Tuning a nanobody against a putative bacterial toxin

The target was a putative bacterial toxin, possibly a single domain of it: MRAPILRAGGAGPVRVGQAGERAVGDIGPKTKININGRNRIPDGITRDAVSEVKNVKKLSFTKQLRDFADYAKQEGKRFDLYVRKDTELSGPLRDAVGRGDINLRFIPD

The starting nanobody, numbered sequentially along its chain like the target, was: QVQLVESGGGLVQAEGSLRLSCLVSGDISRNSVMGWYRQAPGKQREFVARILSDGSTYYADSVRGRFTISKDNSKKTLYLQMGSLQPEDTAVYYCRLDGDGSYWGQGTQVTVSS

In silico complex, binder last:
Amino acid sequence: MRAPILRAGGAGPVRVGQAGERAVGDIGPKTKININGRNRIPDGITRDAVSEVKNVKKLSFTKQLRDFADYAKQEGKRFDLYVRKDTELSGPLRDAVGRGDINLRFIPD
Amino acid sequence: QVQLVESGGGLVQAEGSLRLSCLVSGDISRNSVMGWYRQAPGKQREFVARILSDGSTYYADSVRGRFTISKDNSKKTLYLQMGSLQPEDTAVYYCRLDGDGSYWGQGTQVTVSS
Repeated sequence: MRAPILRAGGAGPVRVGQAGERAVGDIGPKTKININGRNRIPDGITRDAVSEVKNVKKLSFTKQLRDFADYAKQEGKRFDLYVRKDTELSGPLRDAVGRGDINLRFIPD
Repeated sequence: QVQLVESGGGLVQAEGSLRLSCLVSGDISRNSVMGWYRQAPGKQREFVARILSDGSTYYADSVRGRFTISKDNSKKTLYLQMGSLQPEDTAVYYCRLDGDGSYWGQGTQVTVSS
């Protein structure tokens, strides 16, 4: 369970439940969405992007991430996925990045 | 920081070829994604080609089969081999590195005459 993200949309880094999310800047408020019959709460939503921060060593293309990608496409938004520079991405996740379904970002050190 | 410098643009006749180069300076992360984009006069910047760290390549439909993206890690250089060029390929071509934000080169002009 992630700790709630504090107000996003101000100047400077946004504090989130994990330290990595703190460094990604203004990614908009946490807002509940419904997609593929499920309720989800991305780490941020703006007019231009859906954002999710995964401060982990390994990451697969989970149902959660697929839902965020689907929602972003449905709404005409970018899906910004923030990971560590050295996060190991699964094959399906790398393919989604290559196709342009996911805009890969790095959590600043 | 990362800096990107494109070269290799110019004027070429239709059906001709060009090879663009992009020299990358600075640190490149394992997960970095590199690519080429282009912007024609009066149009939005559009995706051309992308190459991932594992060597996988992806292309816009409009260039598939005519353009080849590649890289040389020892030279820190990204390439775009453009063949069968048409006037509609005329644009400023930009090198891009994704990751710590959006890093773009200054662009190199490609002009294809009929």

All structures and effects on binding described here were computed with a model rather than measured.

Round 1 made the substitution Ser102→Met in CDR3 of the nanobody, and the variant was predicted to bind more weakly. Serine had only grazed the target's Arg105. With methionine, the model could not place the nanobody reliably, so there were no new contacts to explain the decline. The starting design remained the parent sequence.

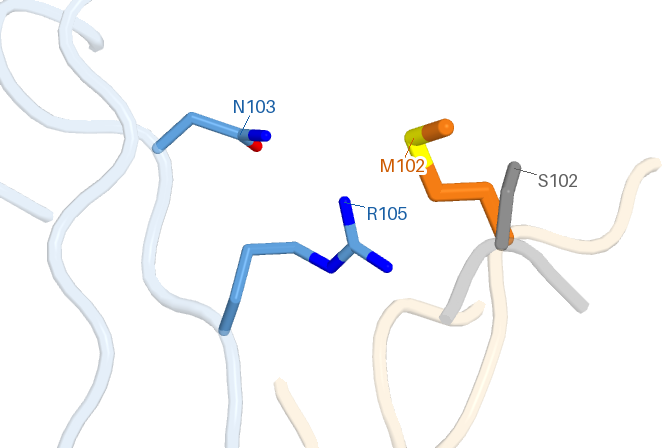
Ser102→Met near the target's Asn103 and Arg105, with the old side chain in gray, the new one in orange and target residues in blue. In every panel, a dashed line is a polar contact in that particular model; the description keeps to bonds found in a majority of the models.

In round 2, Tyr58→His in CDR2 gave a much poorer predicted binder. Tyrosine had donated a hydrogen bond to the target's Asp95 while resting against its Gly98 and Arg99. The histidine variant had no dependable pose. Histidine is also aromatic and polar, but it is shorter and may have been unable to do both jobs.

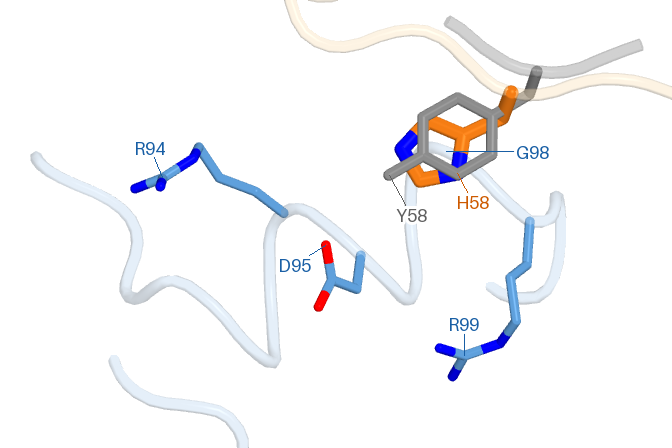
Tyr58→His beside the target's Arg94, Asp95, Gly98 and Arg99.

Round 3 combined Tyr58→Asp with Gly99→Leu in CDR3, and the pair was predicted to weaken binding greatly. No clear binding mode emerged. Aspartate would have replaced the ring with a negative charge near the target's Asp95, while leucine added bulk where glycine had made a backbone-to-backbone hydrogen bond with the target's Phe106. Either could have been responsible.

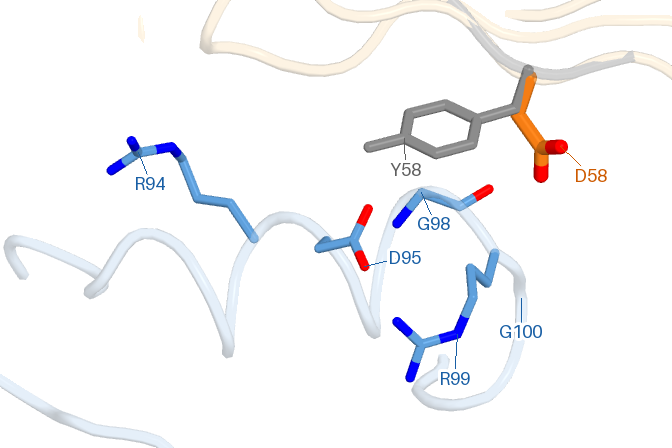
Tyr58→Asp, laid onto the parent's pose, near the target's Arg94, Asp95, Gly98 and Arg99.

Gly99→Gln, alone in round 4, was predicted to bind far more weakly, and its placement was uncertain. Glycine has no side chain, so it can adopt unusual backbone angles and lie very close to another chain. The bond to the target's Phe106 plausibly depended on that freedom or that closeness.

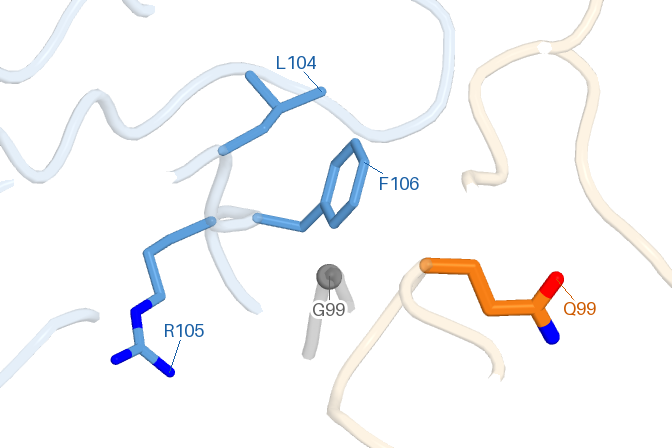
Gly99→Gln next to the target's Leu104, Arg105 and Phe106.

Round 5 paired Gly99→Val with Asp100→Lys, producing a far poorer predicted binder. Asp100 had formed a salt bridge with the target's Lys85 and leaned on its Phe106. Lysine reversed that charge, and valine put a branched side chain on the neighboring backbone contact. The model found no convincing complex, and the two effects could not be separated.

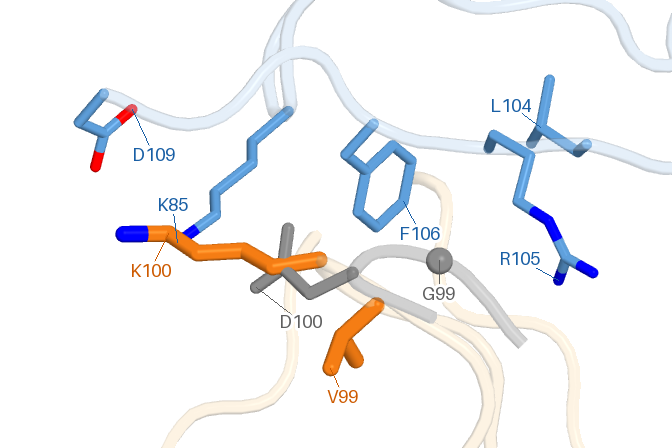
Gly99→Val and Asp100→Lys, overlaid on the parent's pose, with the target's Lys85, Leu104, Arg105, Phe106 and Asp109.

Predicted binding weakened sharply in round 6 with Arg50→Tyr. This CDR2 arginine had lain against the target's Gly98, at the end of a helix, and hydrogen bonded to its backbone. The variant did not settle into a reliable pose. Exposed carbonyls at a helix end suit a positively charged donor, and a rigid, neutral tyrosine was probably a poor stand-in.

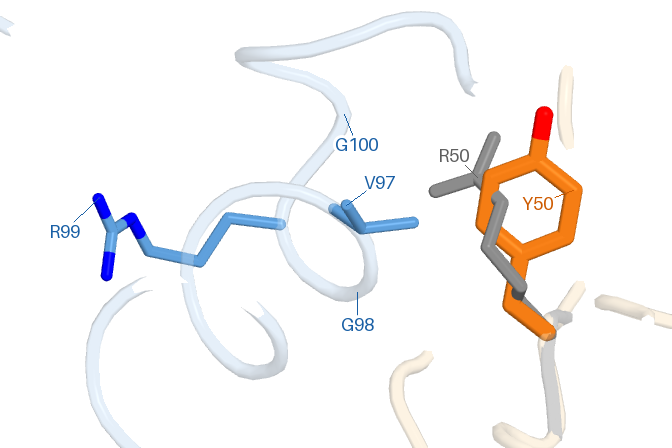
Arg50→Tyr, placed on the parent's pose, near the target's Val97, Gly98, Arg99 and Gly100.

Round 7 introduced Asp98→Ser in CDR3, which was predicted to strengthen binding. Aspartate had brushed the target's Asn103, Leu104 and Phe106, and serine only brushed Leu104. The gains appeared next door: the nanobody's Arg96 hydrogen bonded to the target's Asn103, and the backbone of its Gly99 to the target's Arg105. A smaller, uncharged residue may have let the loop fit more closely along this strand. The variant became the parent sequence.

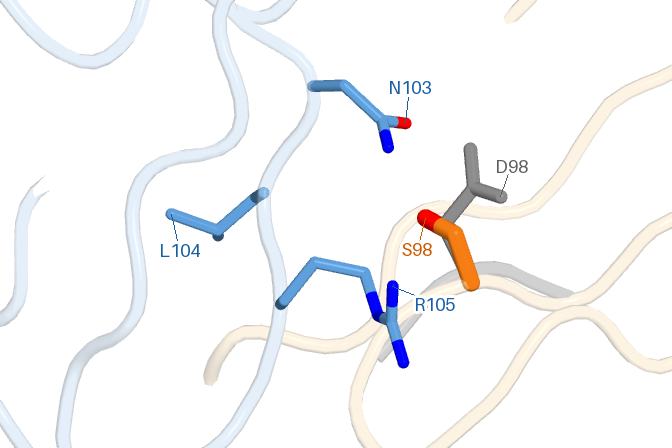
Asp98→Ser alongside the target's Asn103, Leu104 and Arg105.

With Tyr58→Ser in round 8, the nanobody was predicted to bind much more weakly and could not be positioned with confidence. Serine kept a hydroxyl but lacked the ring that had carried it out to the target's Asp95 and covered its Gly98. Together with the histidine result, this suggested that tyrosine's reach and shape mattered as well as its polarity.

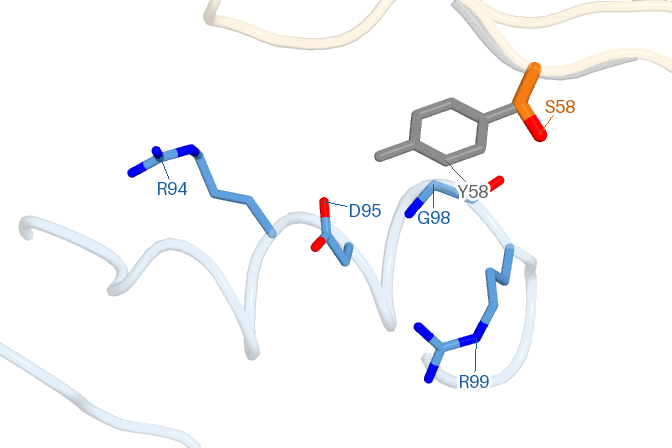
Tyr58→Ser, superimposed on the parent's pose, facing the target's Arg94, Asp95, Gly98 and Arg99.

Round 9 tried Gly99→Asp, a much poorer predicted binder. Both of glycine's backbone hydrogen bonds, to the target's Arg105 and Phe106, disappeared, and aspartate only skimmed its Lys85 and Phe106. The nanobody's Arg96 also lost its bond to the target's Asn103. A new bond from Ser98 to the backbone of the target's Leu104 evidently did not compensate. As with glutamine, a side chain here seemed incompatible with the close backbone pairing.

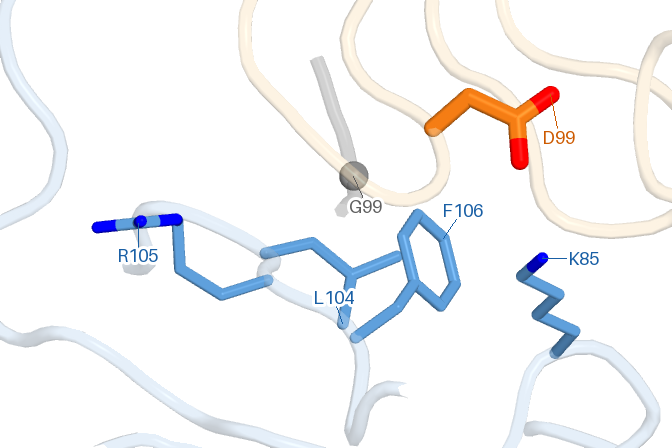
Gly99→Asp among the target's Lys85, Leu104, Arg105 and Phe106.

The substitution in round 10, Arg50→Lys, was predicted to weaken binding severely, and no trustworthy pose remained. Lysine preserved the positive charge, so charge alone was apparently insufficient. Arginine's longer reach and flat guanidinium group, which neither lysine nor tyrosine offers, probably let it both cover the target's Gly98 and bond to its backbone.

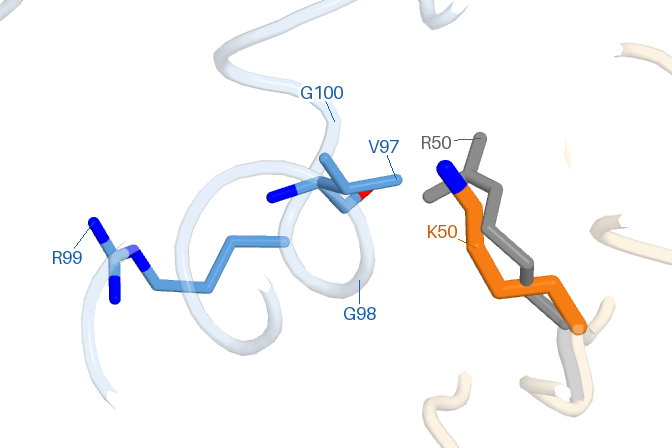
Arg50→Lys, laid onto the parent's pose, by the target's Val97, Gly98, Arg99 and Gly100.

Round 11 moved to CDR1 with Arg30→Ser, and the result was predicted to bind more tightly. Arginine had rested on the target's Asp86, whereas serine made no lasting contact. The nanobody's Asn31 lost hydrogen bonds to the backbone of the target's Arg84 and Thr87, and Tyr58 slipped off the target's Arg99. In exchange, Val33 settled against the target's Leu104, and Ser98 bonded to the target's Asn103 and Leu104 backbone. Loosening the hold on the target's loop may have allowed a better seat on its strand. This became the new parent sequence.

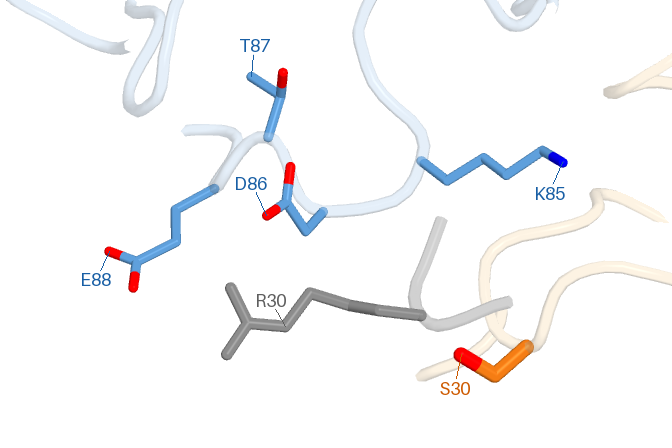
Arg30→Ser opposite the target's Lys85, Asp86, Thr87 and Glu88.

Ser32→Asp and Gly99→Pro, made together in round 12, yielded a far poorer predicted binder. Position 32 barely reached the target's Phe106 before or after. Proline lay against the target's Leu104, Arg105 and Phe106, but glycine's two backbone hydrogen bonds were gone, as was packing by the nanobody's Ser29 and Val33. Proline has no amide hydrogen to donate, which made it a likely culprit, although Asp32 may also have contributed.

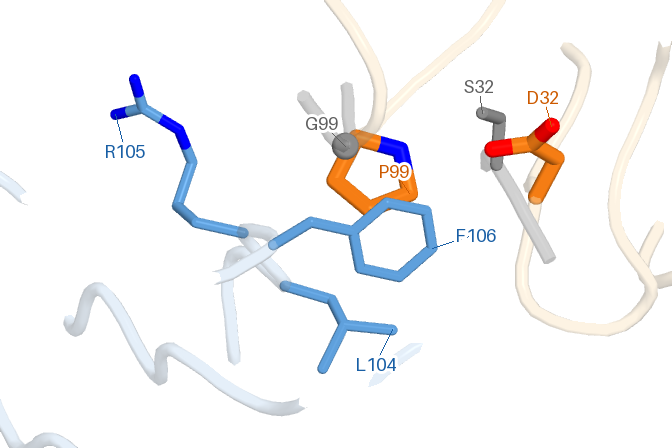
Ser32→Asp and Gly99→Pro with the target's Leu104, Arg105 and Phe106.

In round 13, Asp100→Asn was predicted to weaken binding. Aspartate had held a salt bridge to the target's Lys85 and a backbone hydrogen bond to its Arg105. Neutral asparagine kept neither and only grazed the target's Phe106 and Pro108. CDR1 gained bonds to the target's backbone around Lys85, but Val33 and Ser98 lost their new strand contacts. Asparagine seemed to offer too little in return for what it gave up.

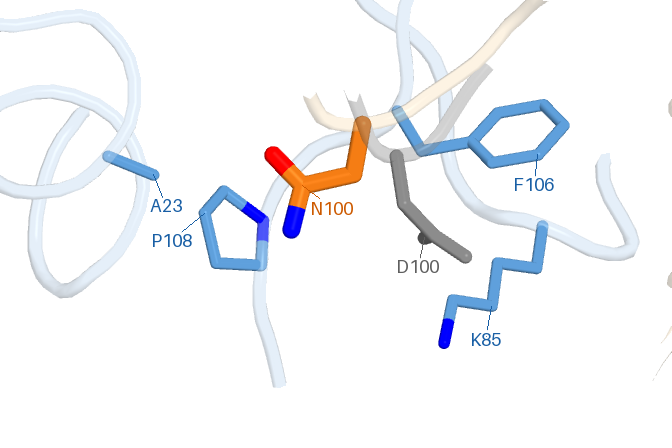
Asp100→Asn near the target's Ala23, Lys85, Phe106 and Pro108.

Round 14 combined Asp100→Tyr with Ser102→Met and gave a better predicted binder. Tyrosine also gave up the salt bridge, but it kept the backbone bond to the target's Arg105, spread over its Phe106, Ile107 and Pro108, and hydrogen bonded to its Asp109. Methionine lay against the target's Arg78 and Arg105, whose long side chains offer some nonpolar surface. The broader coverage probably outweighed the lost charge pair. Tyrosine was never tested alone, and methionine alone had been unfavorable in the starting design, so the credit belonged to the pair. Both entered the parent sequence.

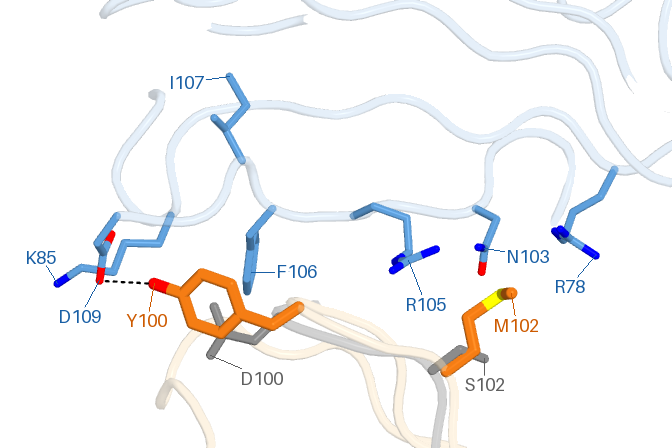
Asp100→Tyr and Ser102→Met with the target's Arg78, Lys85, Arg105, Phe106, Ile107 and Asp109.

Ser29→Pro in round 15 was predicted to bind much more weakly. Serine had sat against the target's Phe106, and proline touched both that residue and the target's Lys85, but the whole nanobody shifted. CDR1 picked up bonds to the backbone of the target's loop, while Val33, Ser98 and Gly99 lost contacts with its Leu104, Asn103 and Arg105, respectively. Stiffening CDR1 may have drawn the nanobody away from the strand.

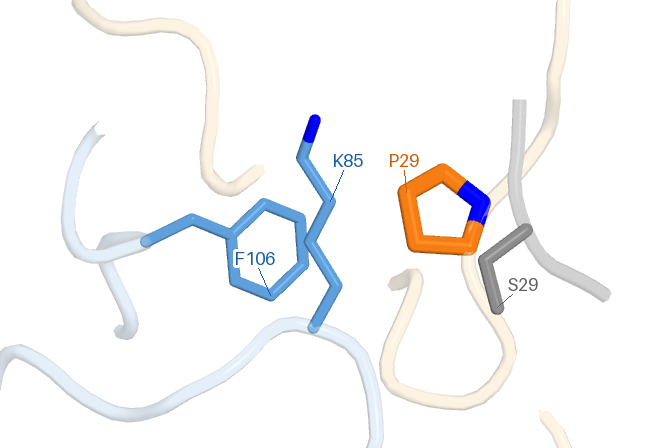
Ser29→Pro by the target's Lys85 and Phe106, with the old binder laid onto the new pose.

Round 16 tested Gly101→Asp, which made a poorer predicted binder. Glycine had hardly touched the target's Arg105, and aspartate formed a salt bridge with it. However, Val33 left the target's Leu104 and Ser98 lost both hydrogen bonds, while CDR1 again bonded more to the target's loop. An attractive charge pair apparently did not make up for a poorer fit nearby.

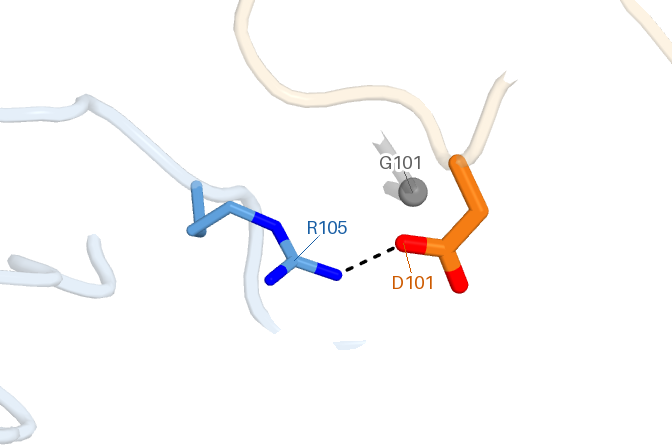
Gly101→Asp next to the target's Arg105.

Predicted binding became far weaker with Tyr58→Glu in round 17, and the model offered no firm pose. Tyrosine had been hydrogen bonded to the target's Asp95 and pressed against both that residue and its Gly98. Glutamate lacked the ring, like serine, and would probably have repelled Asp95 as well.

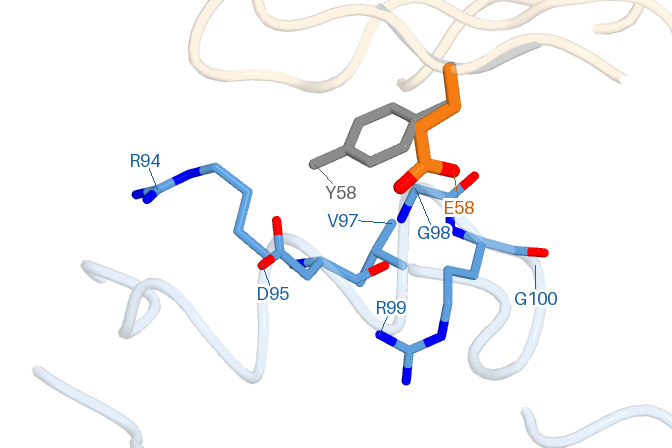
Tyr58→Glu, overlaid on the parent's pose, near the target's Arg94, Asp95, Gly98 and Arg99.

Round 18 made Ser32→Phe, and the variant was predicted to bind far more weakly. Serine had lightly touched the target's Phe106, but the new ring found no stable partner. The nanobody's Val33 moved from the target's Leu104 to its Val97, and Gly99 traded its bond to the target's Arg105 for one to Leu104. Ser98 lost its bond to the target's Asn103. The added bulk seemed to disturb the neighboring loops without contributing any packing.

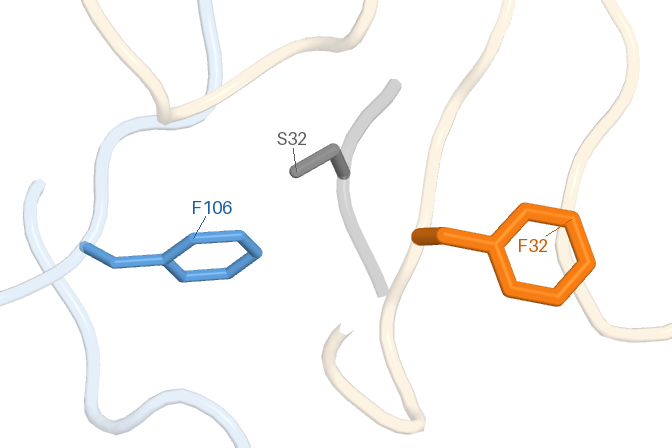
Ser32→Phe near the target's Phe106.

The best design was therefore the one from round 14, carrying Arg30→Ser, Asp98→Ser, Asp100→Tyr and Ser102→Met. It had a confidently modelled interface and was predicted to bind much more tightly than the starting nanobody.

Its sequence was: QVQLVESGGGLVQAEGSLRLSCLVSGDISSNSVMGWYRQAPGKQREFVARILSDGSTYYADSVRGRFTISKDNSKKTLYLQMGSLQPEDTAVYYCRLSGYGMYWGQGTQVTVSS

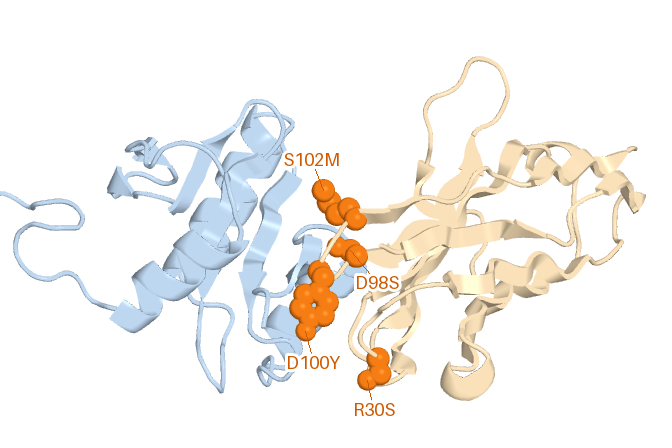
The whole final complex, with the target in pale blue, the nanobody in pale orange and the side chains that differ from the start as orange spheres.

The predictions favored a binder that held two neighboring parts of this target. On the helix, CDR2 needed Arg50 at the backbone of the target's Gly98 and Tyr58 reaching its Asp95, and even similar replacements fared badly. The nanobody's Leu52 packed on this helix and its Asp54 paired with the target's Arg94, though neither was varied. Along the target's stretch from Asn103 to Asp109, the predictions favored a small, neutral Ser98 and a Gly99 free to pair through its backbone, supported by Val33 and Arg96. Tyr100 and Met102, taken together, extended that coverage.

In CDR1, small serines were preferred at positions 29, 30 and 32. The changes to avoid were any side chain at nanobody position 99, proline at 29, a bulky ring at 32, and replacing Arg50 or Tyr58. An extra salt bridge or more bonds to the target's Lys85 loop did not improve predicted binding when they came at the expense of the fit against its Asn103 and Leu104.